Mutating a minibinder against GrpE

The target is protein GrpE from an unclassified Erysipelothrix, possibly a single domain of it.

Target sequence: MLEIETLKNDYLKTFADTENLKKRLQREHEQTRKYRIQSFALSVLPVIDNLERALSQDTSDEAFREGVKMIYDRLMASLLAEGVEPIEALNQPFDPNIHQAMMMEEVEGVEPNTVVMELQKGYMLKDRILRASLVKVSQ

Starting binder sequence: MSAFARQIIEALRQLDQAEEIVEEMLDEEDNDDDDDDEDDDDDDDDFAALLDELSELIQILQKLLESA

Computed backbone of the complex, before any changes:
Amino acid sequence: MLEIETLKNDYLKTFADTENLKKRLQREHEQTRKYRIQSFALSVLPVIDNLERALSQDTSDEAFREGVKMIYDRLMASLLAEGVEPIEALNQPFDPNIHQAMMMEEVEGVEPNTVVMELQKGYMLKDRILRASLVKVSQ
Amino acid sequence: MSAFARQIIEALRQLDQAEEIVEEMLDEEDNDDDDDDEDDDDDDDDFAALLDELSELIQILQKLLESA
């Protein structure tokens, strides 16, 4: 014959476990909604990279270049409105949490551990890193 | 074809993929959002506006490539 006290303890444990599961699921749902744009933002970053690369090249067709610049600006504004912001890298102290060093170079007149070149722009979504900046760092 | 034009064509292809992701996000939200009775946060309107913007940017980019 099971003790009544044993059944009460089993019930209370099951109830507590269920309440803890519910709270965890609610927090996960809130995080999912907060960062729903992440998949879209990640898919757009290569587009921005290609547009920036194109705009950095010399071209004789200024009207075409201005059209590309307009598209780039509108896309960046849309990302900013959704909370996607570029990571500041050039001339900043290297921070391994938001930058990824691809090269190291001795640079006269620059303090060690300073970002001297941005190879690929990184981005944040609100308080989450979408992509670290790829950088060259002084040593 | 120049490296500039090739990069723009690749950007167009990638922008098409981004548009598909937003379309999938909109379809998923409609299926899940029966009546959750939480604070009514109209994230669907933001995604629909984003889809419209992407569609317009794709059309502009295509026109630019045709005129080049």
């Amino acid at each position: 014959m099971l003790e009544i006290e044993t059944l009460k303890n089993d019930y209370l444990k099951t109830f507590a476990d269920t309440e803890n599961l519910k709270k965890r699921l609610q927090r996960e749902h809130e995080q999912t909604r907060k960062y729903r744009i992440q998949s879209f933002a990640l898919s757009v970053l290569p587009v921005i990279d290609n547009l920036e690369r194109a705009l950095s090249q010399d071209t004789s067709d200024e009207a075409f270049r201005e059209g590309v610049k307009m598209i780039y600006d509108r896309l960046m504004a849309s990302l900013l409105a959704e909370g996607v912001e570029p990571i500041e890298a050039l001339n900043q102290p290297f921070d391994p949490n938001i930058h990824q060093a691809m090269m190291m170079e001795e640079v006269e007149g620059v303090e060690p551990n300073t970002v001297v070149m941005e190879l690929q722009k990184g981005y944040m979504l609100k308080d989450r890193i979408l992509r670290a900046s790829l950088v060259k760092v002084s040593q | 074809m120049s490296a500039f034009a090739r990069q723009i064509i690749e950007a167009l292809r990638q922008l098409d993929q981004a548009e598909e992701i937003v379309e999938e996000m909109l379809d998923e939200e409609d299926n899940d959002d029966d009546d959750d009775d939480e604070d009514d946060d109209d994230d669907d309107d933001d995604f629909a506006a984003l889809l419209d913007e992407l569609s317009e940017l794709i059309q502009i980019l295509q026109k630019l490539l045709e005129s080049a």

All structures and binding outcomes here are computed predictions, not measurements.

1. Q: The starting binder, our first baseline, has no reliable pose, so its loop residue E29 and second-helix F47 have no assignable partners. Would E29→L with F47→R be a step backward? A: Yes, predicted binding worsens. The variant also lacks a reliable pose, leaving no contacts to explain why.

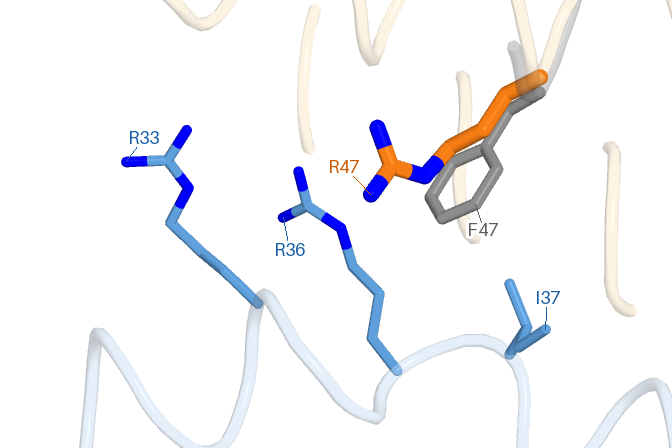
Binder F47→R, with the old side chain gray, the new one orange, and target R33, R36 and I37 blue. The close-ups each come from a single predicted structure, whose polar contacts are dashed; the description keeps to bonds found in a majority of the models.

2. Q: Q14 in the binder's first helix and D41 in its second likewise have no known partners. Would Q14→E with D41→Y make the binder better? A: Probably not; it looks unchanged, and the baseline stays. E14 rests against target P46 and hydrogen-bonds to target N50, while Y41 finds no lasting partner. These contacts bring no net predicted gain.

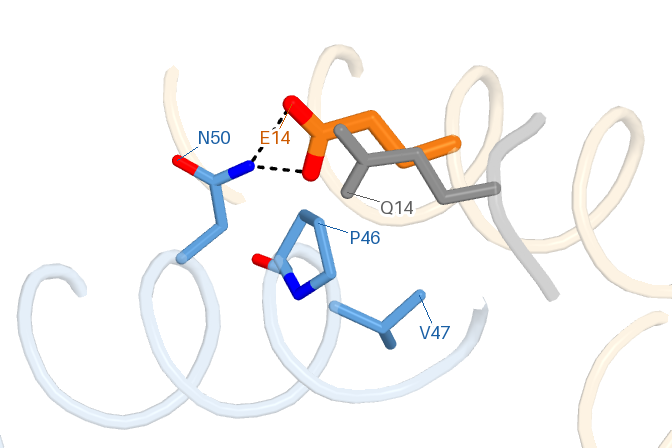
Binder Q14→E with target P46, V47 and N50.

3. Q: Starting again from the unplaced Q14, does the Q14→N variant bind more tightly than the baseline? A: Yes, it is predicted to, and it becomes the baseline. N14 lies against target P46 and V47 and hydrogen-bonds to target N50. A short, neutral amide may suit this partly nonpolar spot better than the longer glutamine or glutamate.

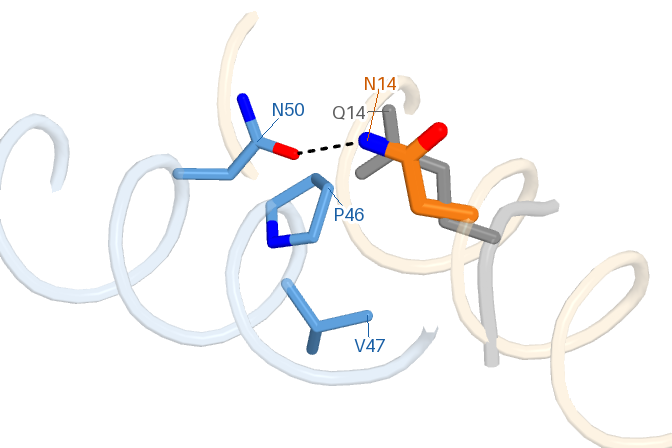
Binder Q14→N with target P46, V47 and N50.

4. Q: Binder E10, in the first helix, hydrogen-bonds to target N50. Binder L64, in the second, nestles against target F64, G67 and V68. Is E10→Q with L64→F harmful or helpful? A: Very harmful, apparently: the model no longer places the binder reliably. An aromatic ring may fit poorly where leucine sat, though either mutation could be responsible.

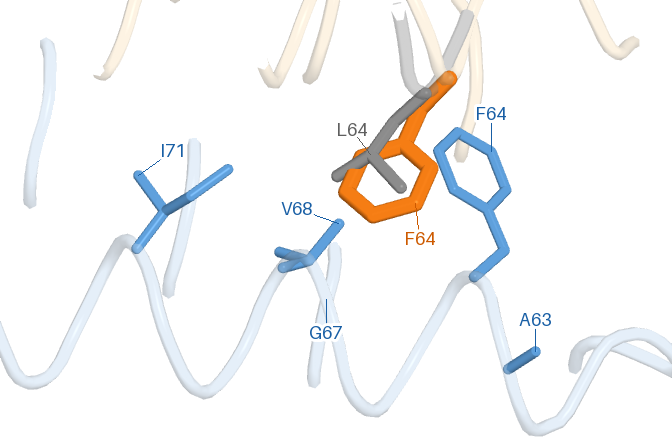
Binder L64→F with target A63, F64, G67, V68 and I71.

5. Q: In the binder's second helix, F47 leans on target R36 and I37, and I60 on target M70 and I71. Would F47→E with I60→V be a step backward? A: Yes, predicted binding worsens sharply, and no dependable pose remains. Trading a ring for a charge and shortening isoleucine both remove nonpolar surface, a plausible shared cause.

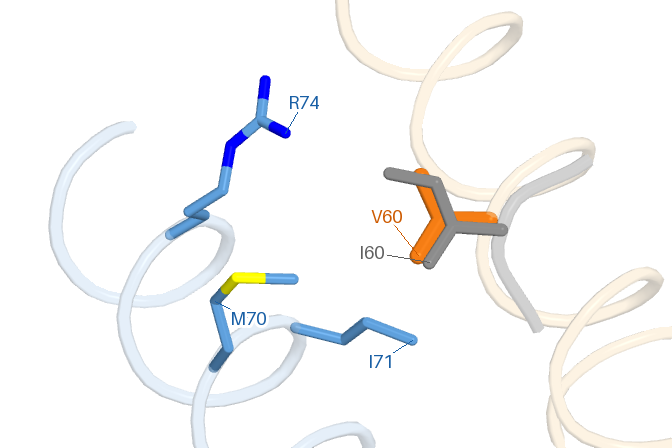
Binder I60→V with target M70, I71 and R74.

6. Q: Binder E10 hydrogen-bonds to target N50, and second-helix L54 touches target F40. Would E10→R with L54→V make the binder better? A: Probably, yes, and by a wide margin; both enter the baseline. R10 only grazes N50, V54 still meets F40, and binder F4 loses touch with target V68. These contacts do not explain the gain, and neither mutation can be credited alone.

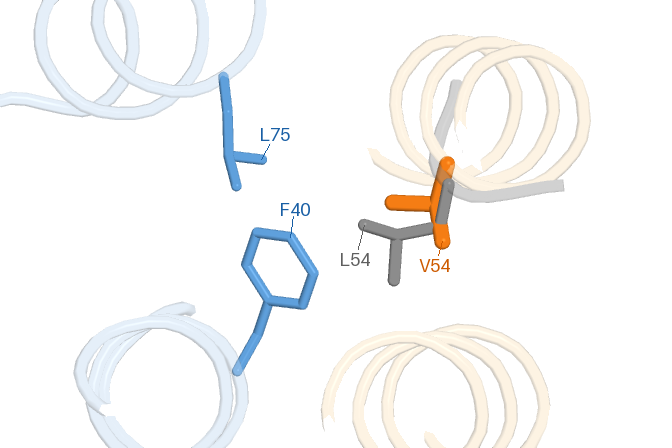
Binder L54→V with target F40 and L75.

7. Q: Binder Q7, in the first helix, hydrogen-bonds to target N50 and lies along target R53 and A54. Binder L64 covers target F64, G67 and V68. Does the variant with Q7→E and L64→E bind more tightly than the baseline? A: No; predicted binding is far weaker, with no trustworthy pose. Glutamate may be costly on a nonpolar patch, and at position 7 it also gives up the amide's hydrogen-bond donor.

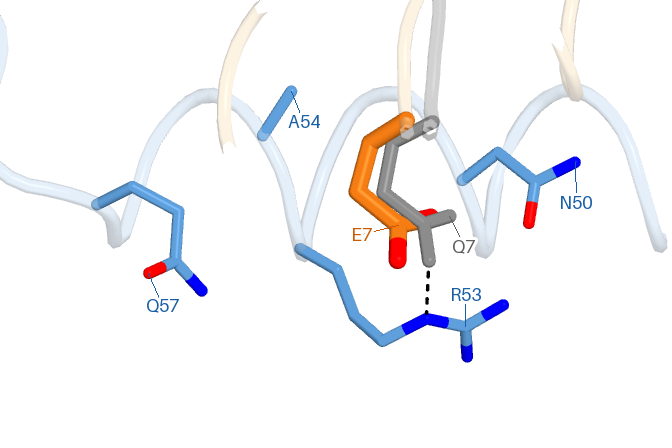
Binder Q7→E with target N50, R53, A54 and Q57.

8. Q: In the binder's first helix, R10 brushes target N50 and L15 sits against target V47. Is R10→L with L15→R harmful or helpful? A: Strongly harmful, apparently, and the pose becomes uncertain. A charge in place of the leucine beside V47 is a likely culprit, but losing R10 may matter too.

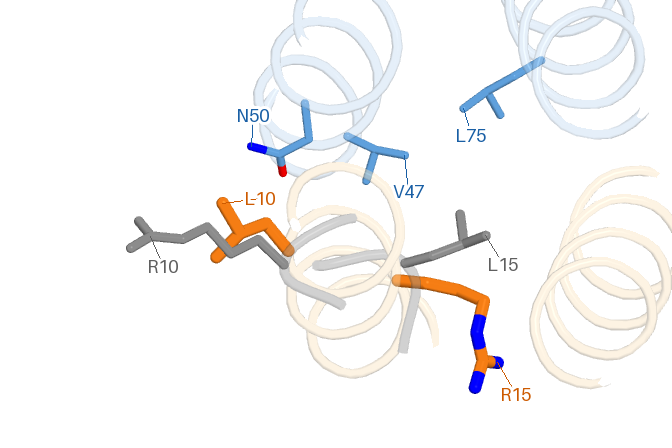
Binder L15→R and R10→L laid onto the baseline pose, with target V47, N50 and L75.

9. Q: In the binder's second helix, L50 contacts target I37, F40 and E82, while L65 just reaches target F64. Would L50→P with L65→A be a step backward? A: Yes, predicted binding falls steeply, and the binder has no settled position. Proline lacks the backbone NH that a helix relies on, so it may distort the helix as well as remove leucine's contacts. The share due to L65→A is unknown.

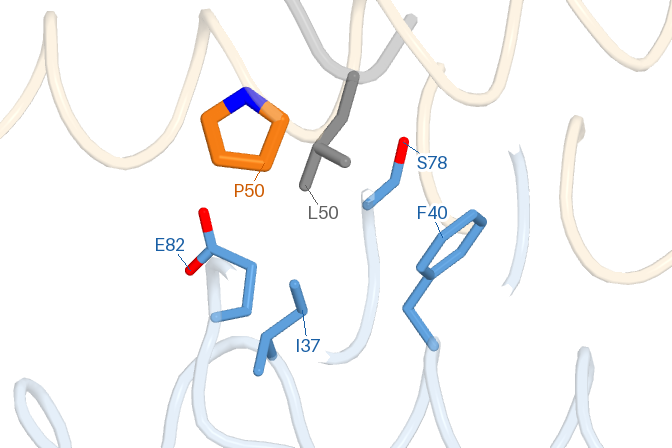
Binder L50→P with target I37, F40, S78 and E82.

10. Q: Also in the second helix, binder E56 forms a salt bridge with target R74, and L61 touches target I71. Would E56→M with L61→Q make the binder better? A: Probably not; it looks much worse, with no reliable pose. One mutation removes a charge pair and the other makes a nonpolar contact polar, so either could account for the loss.

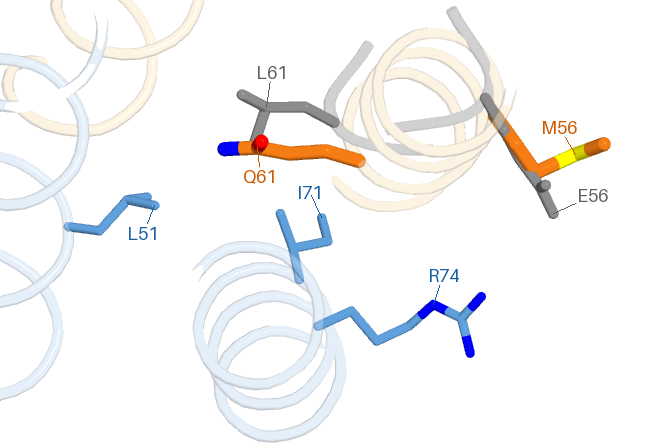
Binder L61→Q and E56→M with target L51, I71 and R74.

11. Q: Binder L64 rests on target F64, G67 and V68. Does the L64→R variant bind more tightly than the baseline? A: No; predicted binding is much weaker. The pose shifts, and R64 forms a salt bridge with target D61 while keeping only F64 of its old neighbors. Binder A3, F4 and M25 pick up contacts, but A11, A18 and I21 let go of target N50, F40 and S39, respectively. This lone mutation suggests the patch favors leucine's compact, nonpolar shape, consistent with the phenylalanine and glutamate variants.

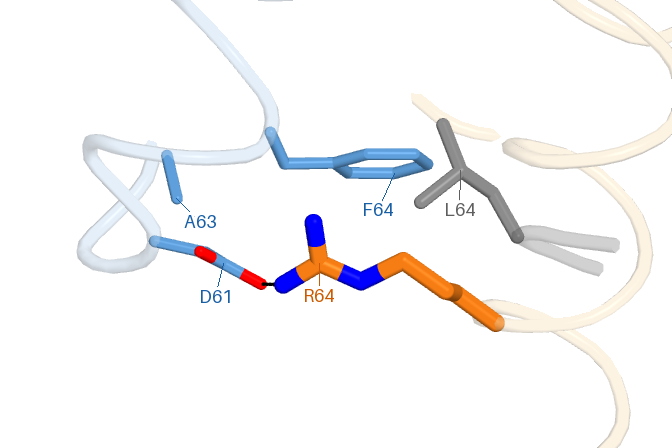
Binder L64→R with target D61, A63 and F64, the old binder laid onto the new pose.

12. Q: Binder L57, in the second helix, spans target I71, R74 and L75. Is L57→T harmful or helpful? A: Very harmful, apparently. T57 reaches only I71. Binder A3 and F4 gain contacts, while A11, I21 and M25 lose theirs with target N50, F40 and I37, respectively. Threonine is probably too short and polar to fill leucine's place.

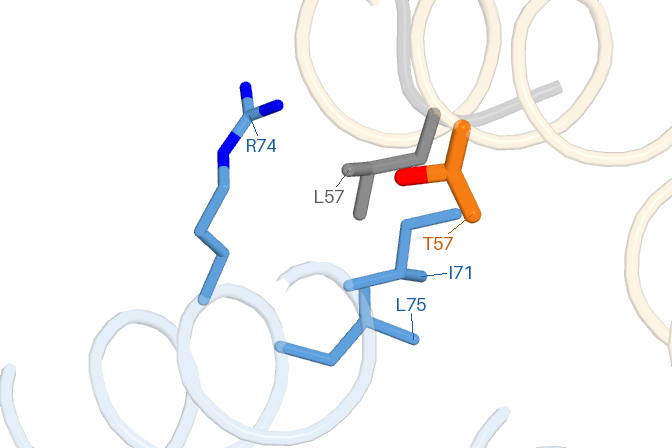
Binder L57→T with target I71, R74 and L75.

13. Q: Binder Q7 hydrogen-bonds to target N50 beside target R53 and A54, and first-helix A18 fits against target F40 and S43. Would Q7→L with A18→R be a step backward? A: Yes, a large one in the prediction, leaving no credible pose. Leucine cannot make the side-chain hydrogen bond, and arginine may be too big for alanine's space; the effects cannot be separated.

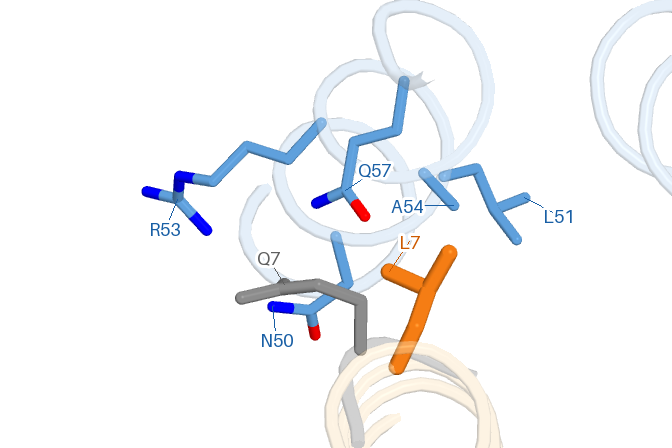
Binder Q7→L laid onto the baseline pose, with target N50, L51, R53, A54 and Q57.

14. Q: Binder F4, early in the first helix, touches target A54 and F64 and has a backbone hydrogen bond with target Q57. Binder V54 meets target F40. Would F4→L with V54→A make the binder better? A: Probably not; it looks far worse, and the pose is unresolved. Both side chains shrink, perhaps leaving gaps, although the variant carrying the earlier reduction at position 54 fared well.

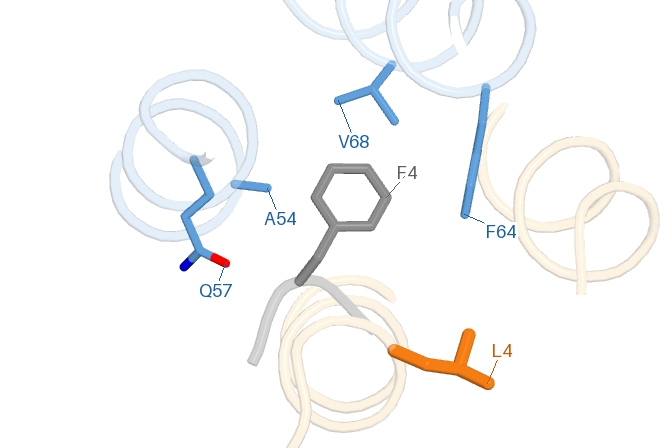
Binder F4→L laid onto the baseline pose, with target A54, Q57, F64 and V68.

15. Q: In the binder's second helix, D46 lies near the similarly charged target E82, and S67 has no lasting partner. Does the variant with D46→R and S67→N bind more tightly than the baseline? A: Yes, it is predicted to, and both mutations are kept. R46 forms a salt bridge with E82, while N67 remains unengaged. Binder D39 now pairs with target R33, though N14 loses target V47 and L50 loses target I37. Turning repulsion into attraction is the likeliest explanation, but D46→R is not tested alone.

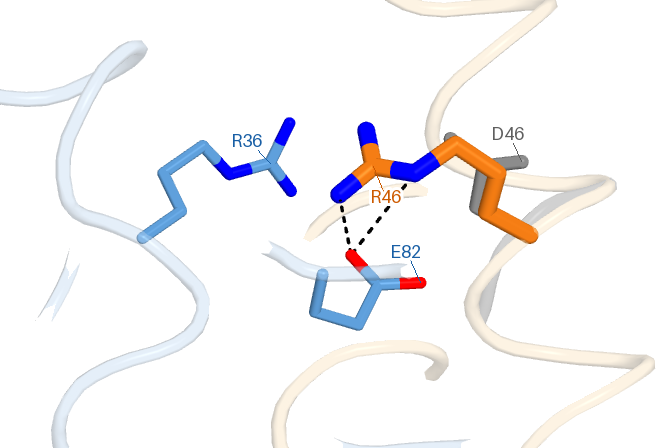
Binder D46→R with target R36 and E82.

16. Q: In the binder's first helix, V22 skims target F40, and M25 lies against target R36 and I37. Is V22→L with M25→I harmful or helpful? A: Helpful, apparently, and both join the baseline. L22 makes fuller contact with F40, and I25 keeps both neighbors while adding a backbone hydrogen bond with R36. Binder R46 settles against target E82, whereas N14 leaves target P46, and E29 and D43 lose their salt bridges with R36. A snugger nonpolar fit may outweigh those losses.

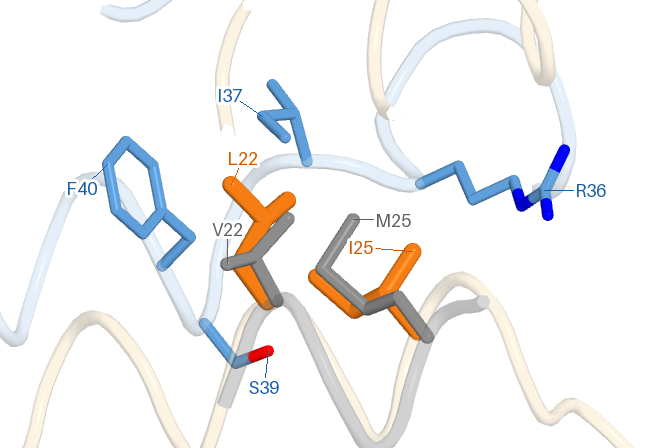
Binder M25→I and V22→L with target R36, I37, S39 and F40.

The best design overall carries E10→R, Q14→N, V22→L, M25→I, D46→R, L54→V and S67→N. It has a confidently modelled interface and far better predicted binding than the start.

Final binder sequence: MSAFARQIIRALRNLDQAEEILEEILDEEDNDDDDDDEDDDDDDDRFAALLDEVSELIQILQKLLENA

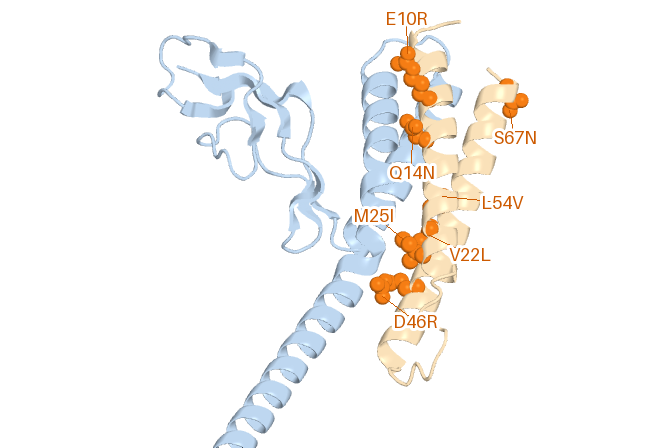
The final complex, with the target pale blue, the binder pale orange and the changed side chains as orange spheres.

Against this target, the predictions favor two helices presenting well-fitted nonpolar side chains to a largely helical surface. The clearest cases are binder L57, against target I71, R74 and L75, and binder L64, against target F64, G67 and V68. Binder F4 and I8 cover target A54, F64 and V68; L15 meets target V47; and I60 and L61 meet target I71. Target F40 is ringed by the binder's small A18 and aliphatic I21, L22, L50 and V54, with I25 and F47 beside target R36 and I37.

Polar partners complete the modelled interface: binder amides at 7 and 14 for target N50, acids at 39, 40, 43 and 44 for target R33 and R36, acids at 53 and 56 for target R74, and arginine at 46 for target E82.

The predictions argue most directly against threonine at binder position 57 and arginine at 64. Paired mutations also caution, less conclusively, against charges at 15, 18 and 47, proline at 50, an acid at 46, replacing Q7, and trimming F4, V54 or I60.